The starting design was a 71-residue minibinder that lay with its first helix against a putative surface protein with fasciclin (FAS1) repeats from Jannaschia.

Target sequence: MTLKALGAELCLATPTSAASLAELVRADARLSLLAAALDAAGLTGTIAQEGRFTVYAPTDDAFAALRPGLFEALLAAENRAQLTELLRYHLDDRVLTTRDLPNRVIRVQTLLDKSRICLERRGDGMVVIDANGGMAQVTEADIRADNGVLHVIDRVLVPGGIPVCEDLAD

Starting binder: SESSRRNYIEFLKWFIKMFKKQLKKLEEEFQELKKSGGGFSEEAKELKEEIRRIKRQIRELEEELKEAEQQ

Predicted complex (target, then binder):
Amino acid sequence: MTLKALGAELCLATPTSAASLAELVRADARLSLLAAALDAAGLTGTIAQEGRFTVYAPTDDAFAALRPGLFEALLAAENRAQLTELLRYHLDDRVLTTRDLPNRVIRVQTLLDKSRICLERRGDGMVVIDANGGMAQVTEADIRADNGVLHVIDRVLVPGGIPVCEDLAD
Amino acid sequence: SESSRRNYIEFLKWFIKMFKKQLKKLEEEFQELKKSGGGFSEEAKELKEEIRRIKRQIRELEEELKEAEQQ
């Protein structure tokens, strides 16, 4: 390497070993609607920061299963509070990988206050169960970022109260 | 599919609930503005317009929910 940085205005870029969750979501063609929603809610900075996060990321197909005009209504500025609540339900301020899951269903918190999801190991993968008993399959798990982990899911998690996890297996 | 239909129904129910919360908040703001003597101000006019918009949105979502539950 023969180039040298001179002051703060001219920097020699070094390769980064990992991208942030914000960068992973933005770069993934399957997650374009989630990326737009995070920007509209002002949550992209939250998952760009140093820290430890888990993102349960619905695909564009998962959002398409909702009526298209309905999701577009959420993106309007006057509905930012509703959008923020929905998106915070897909976030956790800790890292939860498939290896972290015990051989039982567990109830975990989200960034949405007073709400929970259930996580269940399924072989080498996992499912996410929302407050309404809706099961989201994790189609690609444990995508590592420098500030956490991304799990791609096949349906939108719908907020509610605290789910009843014990009835999933028995 | 049945799973997609149920996801859509639960999402509609949640969205209606959230709009009803927003409506209640806006109606409270409007009542506070009337108490302070601002019931004919531009602020009051804007609140009335937003309340009407939210009520229309709720009505439309409730019709969608009714149709989705009938399938």

Nothing here was measured: every structure and binding outcome is a computed prediction.

On the first helix, binder Phe11, Trp14 and Phe15 covered a hydrophobic patch formed by target Leu66, Leu70, Leu74, Leu86, Val156 and Val158. At one end, binder Ser3 and Asn7 hydrogen-bonded to target Arg155 and the Val156 backbone, respectively. At the other, binder Met18, Phe19 and Gln22 met a polar rim of target Asn79, Gln82 and Glu85. From the second helix, binder Glu64 formed a salt bridge with target Arg67. Each round mutated the template, meaning the best design up to that point.

In round 1, Y8W appeared strongly unfavorable to predicted binding. Binder Tyr8 had rested against target Leu66, Arg67 and Leu70, whereas the tryptophan variant could not be placed reliably on the target. The larger indole ring may not have fitted there.

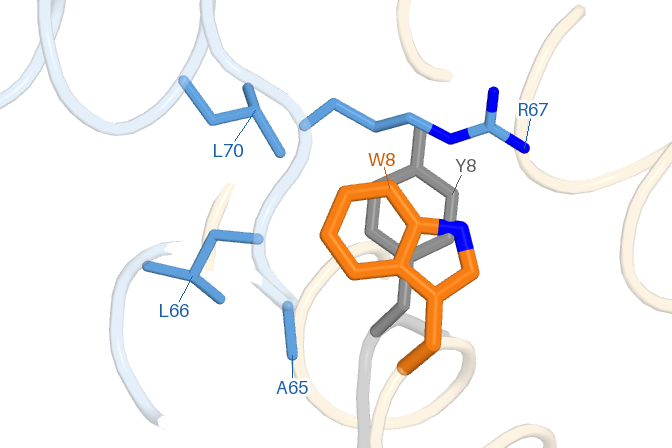
Y8W beside target Ala65, Leu66, Arg67 and Leu70, with the old side chain gray, the new one orange and target residues blue. The close-ups each come from a single predicted structure, whose polar contacts are dashed; the description keeps to bonds found in a majority of the models.

Round 2 swapped in Y8L, which gave a stronger predicted binder and became the template. Leu8 only grazed the target residues that tyrosine had lain against, while binder Asn7 gained contact with target Leu66. A smaller hydrophobic side chain may have let the helix settle more comfortably.

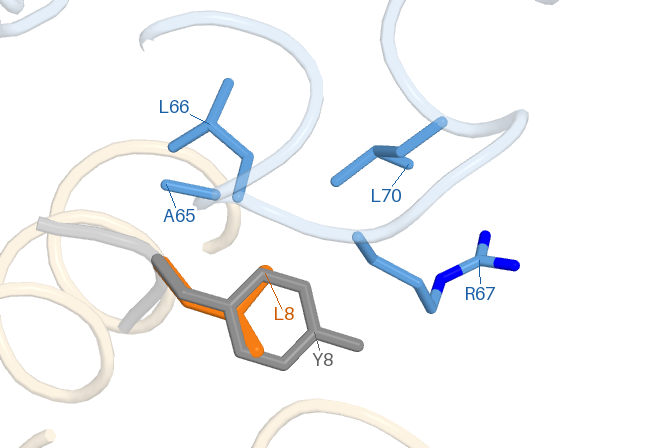
Y8L beside target Ala65, Leu66, Arg67 and Leu70.

In round 3, M18L was flagged for lower predicted affinity and dropped. Binder Leu18 touched target Gln82 and Glu85 just as methionine had, so the contacts did not explain the loss. Flexible, unbranched methionine perhaps followed this polar surface better.

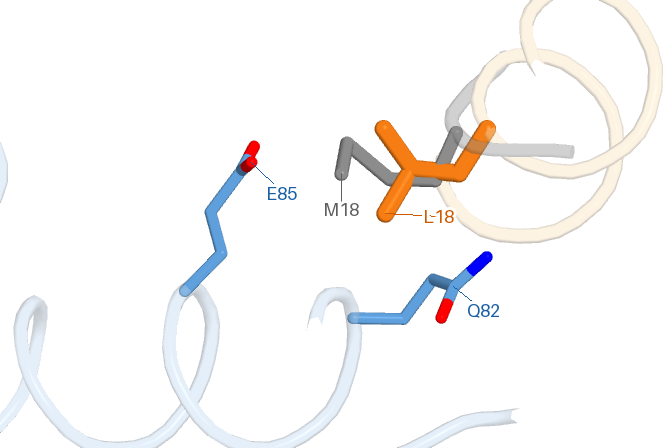
M18L with target Gln82 and Glu85.

After E29K in round 4, computed affinity stood about level with that of the template, which was retained. Neither glutamate nor lysine at this first-helix position made lasting contact with the target, which probably explains why reversing the charge mattered so little.

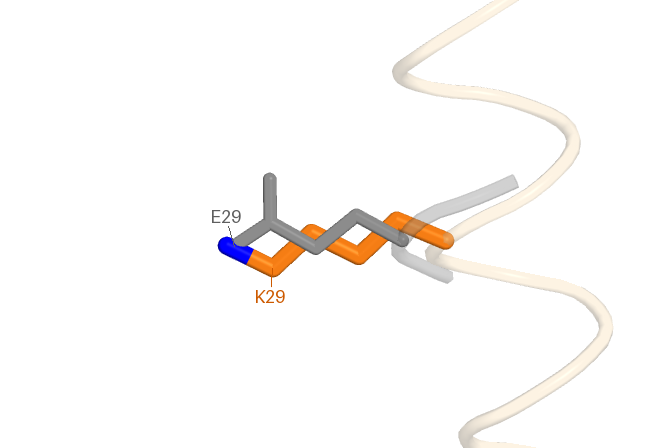
E29K, with no target residue near enough to be drawn.

When round 5 introduced S4V/E10D/F11I/L12F, predicted binding was greatly weakened. In the template, binder Ser4 brushed target Ala65, Glu10 met target Asn132 and Val158, Phe11 filled the hydrophobic patch, and Leu12 touched target Leu70. The variant had no dependable placement and was discarded. Valine, isoleucine and aspartate are comparatively poor helix formers and may have unsettled the binding helix, but no single mutation could be blamed.

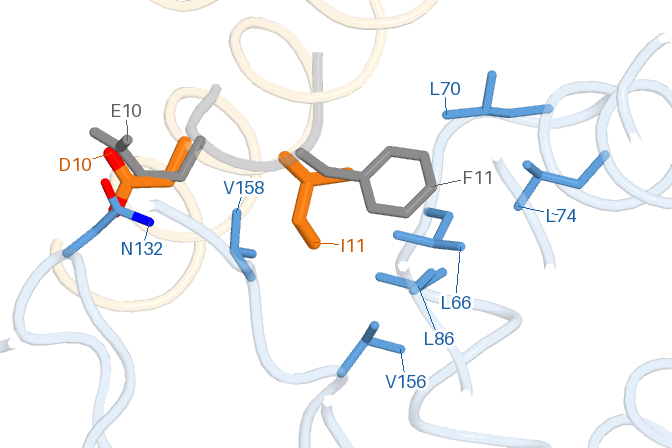
F11I and E10D with target Leu66, Leu70, Leu74, Leu86, Asn132, Val156 and Val158.

The round 6 variant, L8N/L12V/Q22I/R53Y, was predicted to lower affinity and was set aside. Binder Asn8 made a hydrogen bond to the target Arg67 backbone, and binder Leu61 reached target Leu70, which the shorter Val12 only skimmed. Binder Ile22 touched target Gln82 without the former hydrogen bond, and Tyr53 lacked the salt bridge that Arg53 had made to target Glu78. Binder Phe11 also lost target Val156 and Val158. Together these losses plausibly outweighed the gains.

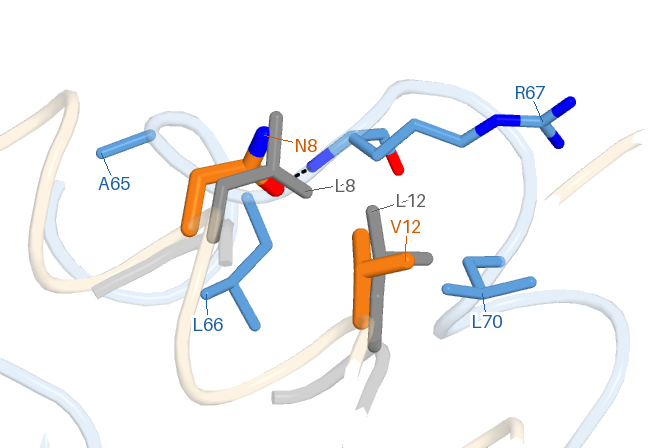
L8N and L12V near target Ala65, Leu66, Arg67 and Leu70.

In round 7, R53L alone seemed unfavorable to modelled binding, and the template stayed. Leucine at this second-helix position gave up the salt bridge to target Glu78 and found no steady contact in its place. This suggested that arginine's reach and positive charge were useful beside that loop.

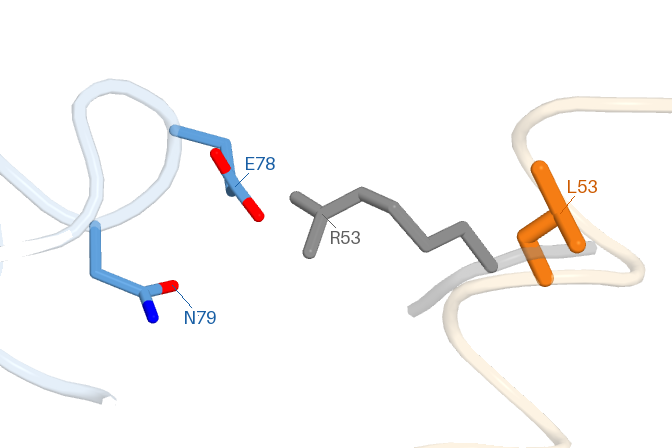
R53L with target Glu78 and Asn79.

Swapping in F15W in round 8 left a far weaker predicted binder, which was rejected. Binder Phe15 had sat against target Leu70, Leu74 and Gln82, but with tryptophan no reliable binding arrangement emerged. As at position 8, excess bulk was a likely cause.

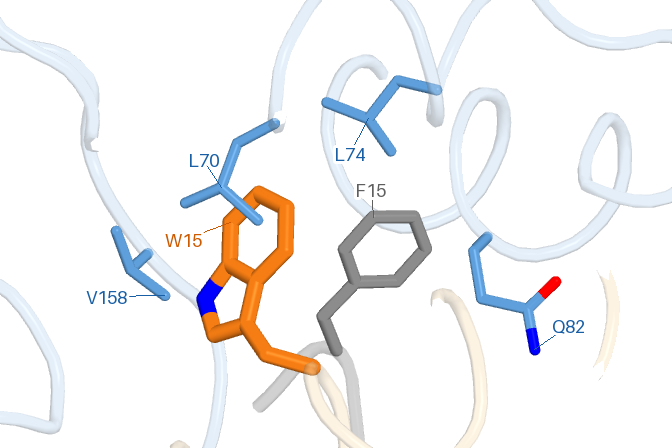
F15W with target Leu70, Leu74, Gln82 and Val158.

In round 9, F11W registered a large fall in predicted affinity and was not kept. Binder Trp11 held on to target Leu66, Leu86, Val156 and Val158 but lost Leu70 and Leu74, and the binder shifted. Its Asn7 lost the hydrogen bond to the target Val156 backbone, and its Glu50 came near the like-charged target Glu78. The larger ring seemed to lever the binder out of position.

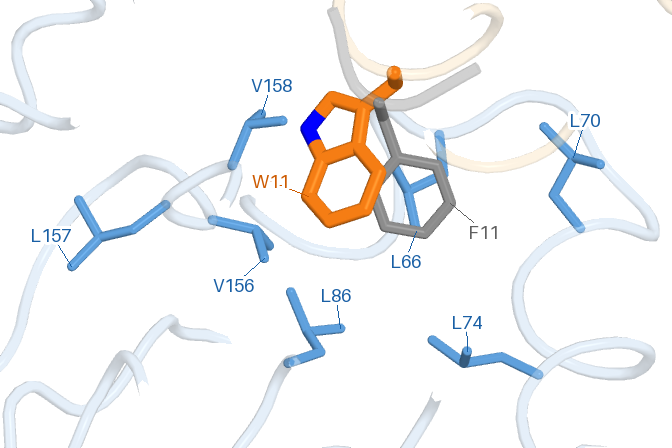
F11W among target Leu66, Leu70, Leu74, Leu86, Val156, Leu157 and Val158.

With E64D in round 10, expected affinity remained roughly that of the template, so Glu64 stayed. The shorter aspartate preserved both the packing and the salt bridge with target Arg67. Binder Asn7 lost its contact with target Leu66, at no evident cost.

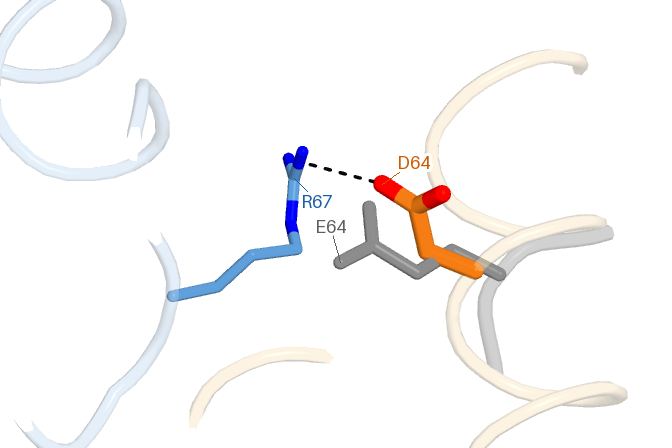
E64D beside target Arg67.

When S3A/F11L/M18L/E42A entered the template in round 11, computed binding weakened, and the set was dropped. Binder Ala3 lost serine's hydrogen bonding to target Arg155, and Leu11 reached only target Leu86 and Val158. Binder Phe15 traded target Leu70 for Leu86, Leu18 kept methionine's partners, and position 42 stayed clear of the target. M18L had been unfavorable alone, but the lost hydrogen bonds and thinner central packing may also have contributed.

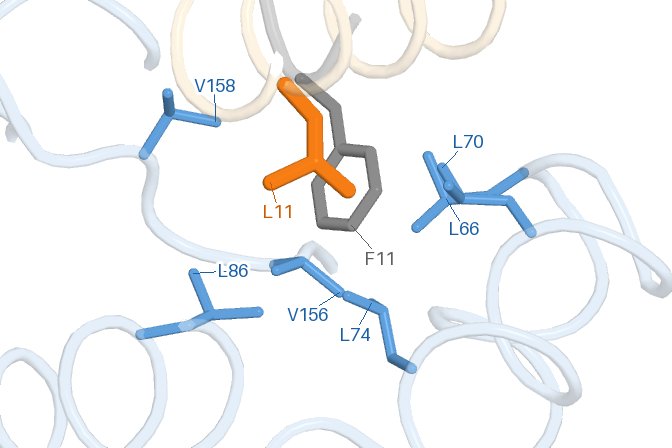
F11L among target Leu66, Leu70, Leu74, Leu86, Val156 and Val158.

In round 12, E64W was predicted to enhance affinity and joined Y8L in the template. Binder Trp64 gave up the salt bridge but lay along target Arg67, Gly69 and Leu70. Binder Leu8 also closed onto target Arg67, and Phe15 gained target Ala73. A broad ring covering this loop and the adjoining leucine was apparently worth more than the charge pair.

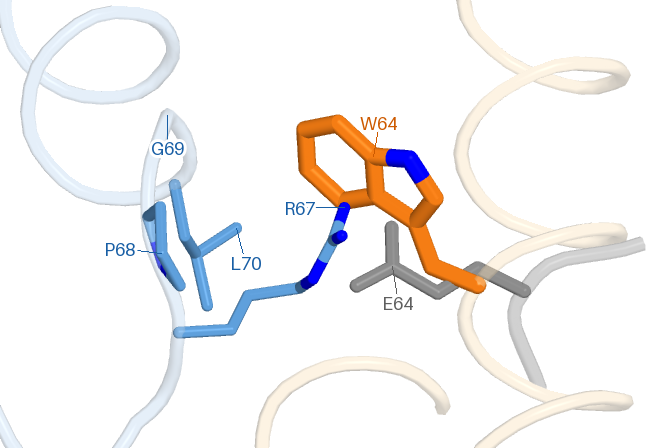
E64W with target Arg67, Pro68, Gly69 and Leu70.

In round 13, S3W/E10A/F15Y/R53N looked highly unfavorable to predicted binding and was discarded. Binder Trp3 exchanged hydrogen bonding to target Arg155 for contact with Met135, while Ala10 kept glutamate's partners. Binder Tyr15 retained target Leu70 and Leu74 but lost Ala73 and Gln82, and Asn53 no longer reached target Glu78. The loss of Arg53 and a hydroxyl placed near hydrophobic residues were both plausible causes, though this round could not separate them.

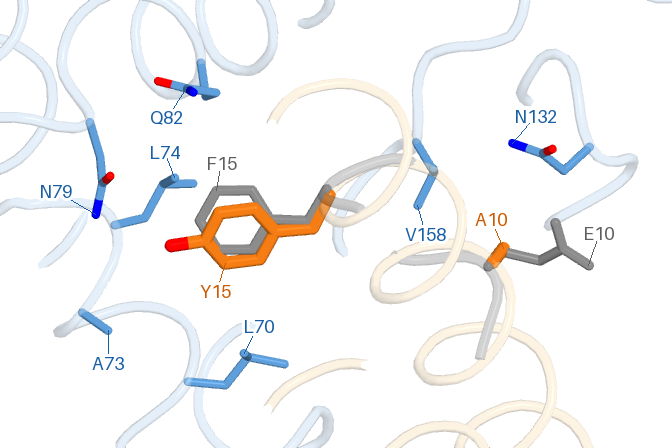
F15Y and E10A with target Leu70, Ala73, Leu74, Asn79, Gln82, Asn132 and Val158.

Round 14 swapped in E10Y/F11L/F15L/M18L, yielding a stronger modelled binder that became the template. Binder Tyr10 kept target Asn132 but not Val158, Leu11 held target Leu66, Leu70, Leu86 and Val158, Leu15 touched only target Leu74, and Leu18 kept methionine's partners. Although the first helix shed contacts, the second gained hydrogen bonds, from binder Arg53 to the target Glu78 backbone and from both Arg53 and Gln57 to target Asn79. Smaller central side chains may have let that helix approach. The gain belonged to the combination, since F11L and M18L had also appeared in a losing set.

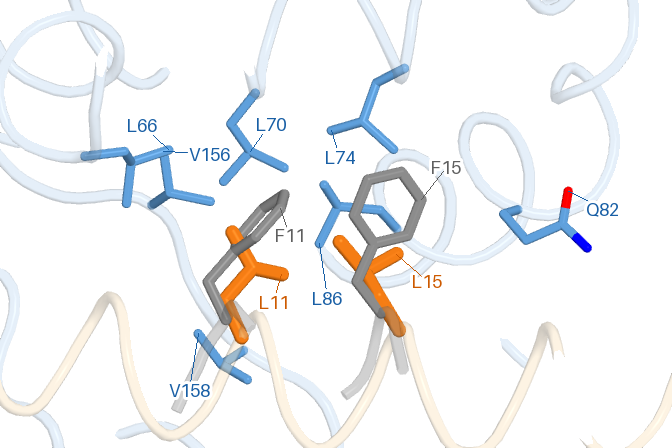
F11L and F15L with target Leu66, Leu70, Leu74, Gln82, Leu86, Val156 and Val158.

When N7M was introduced in round 15, predicted binding was essentially unchanged, and Asn7 stayed. Binder Met7 still lay against target Arg155 and replaced the hydrogen bond to the Val156 backbone with packing on that residue, while binder Leu8 lost target Leu66. The new packing perhaps offset these losses.

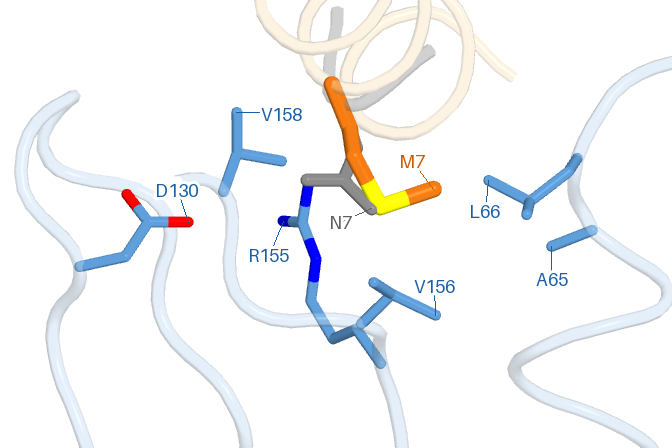
N7M with target Ala65, Leu66, Asp130, Arg155, Val156 and Val158.

The best design overall came from round 14 and carried Y8L/E10Y/F11L/F15L/M18L/E64W. It was predicted to bind far better than the starting design, with a confidently modelled interface.

Final binder: SESSRRNLIYLLKWLIKLFKKQLKKLEEEFQELKKSGGGFSEEAKELKEEIRRIKRQIRELEEWLKEAEQQ

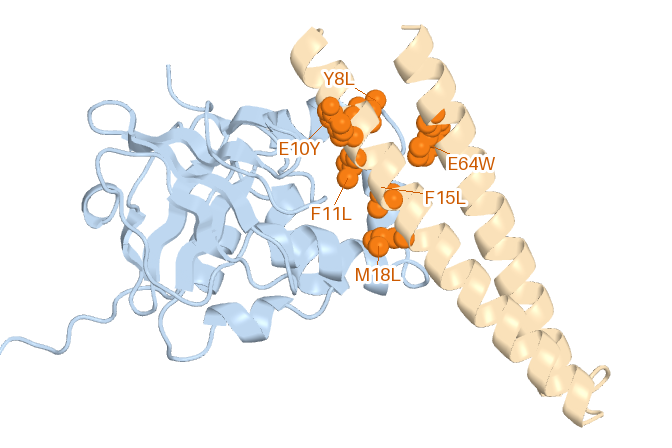
The final complex, with the target pale blue, the binder pale orange and the side chains that differ from the start as orange spheres.

For this target, the predictions favored moderately sized hydrophobic side chains at binder positions 8, 11 and 15, facing the patch around target Leu66, Leu70, Leu74 and Leu86. Leucine helped by itself at 8, whereas at 11 and 15 it was favored only together with Tyr10 and Leu18. Taken alone, position 18 preferred methionine to leucine. Binder Trp14 and Phe19 remained in the interface but were never varied. Added bulk was rewarded at binder position 64, where tryptophan covered the target Arg67 loop, and in the final design binder Glu67 supplied a salt bridge to that arginine.

Around this core, the favored design kept polar partners: binder Ser3 for target Arg155, Gln22 for target Gln82, and Arg53 and Gln57 for the target's Glu78 and Asn79 loop. Of these, only Arg53 was tested alone. Binder position 7 accepted asparagine or methionine, and position 29 either charge. The predictions argued against removing Arg53, and far more strongly against tryptophan at 8, 11 or 15.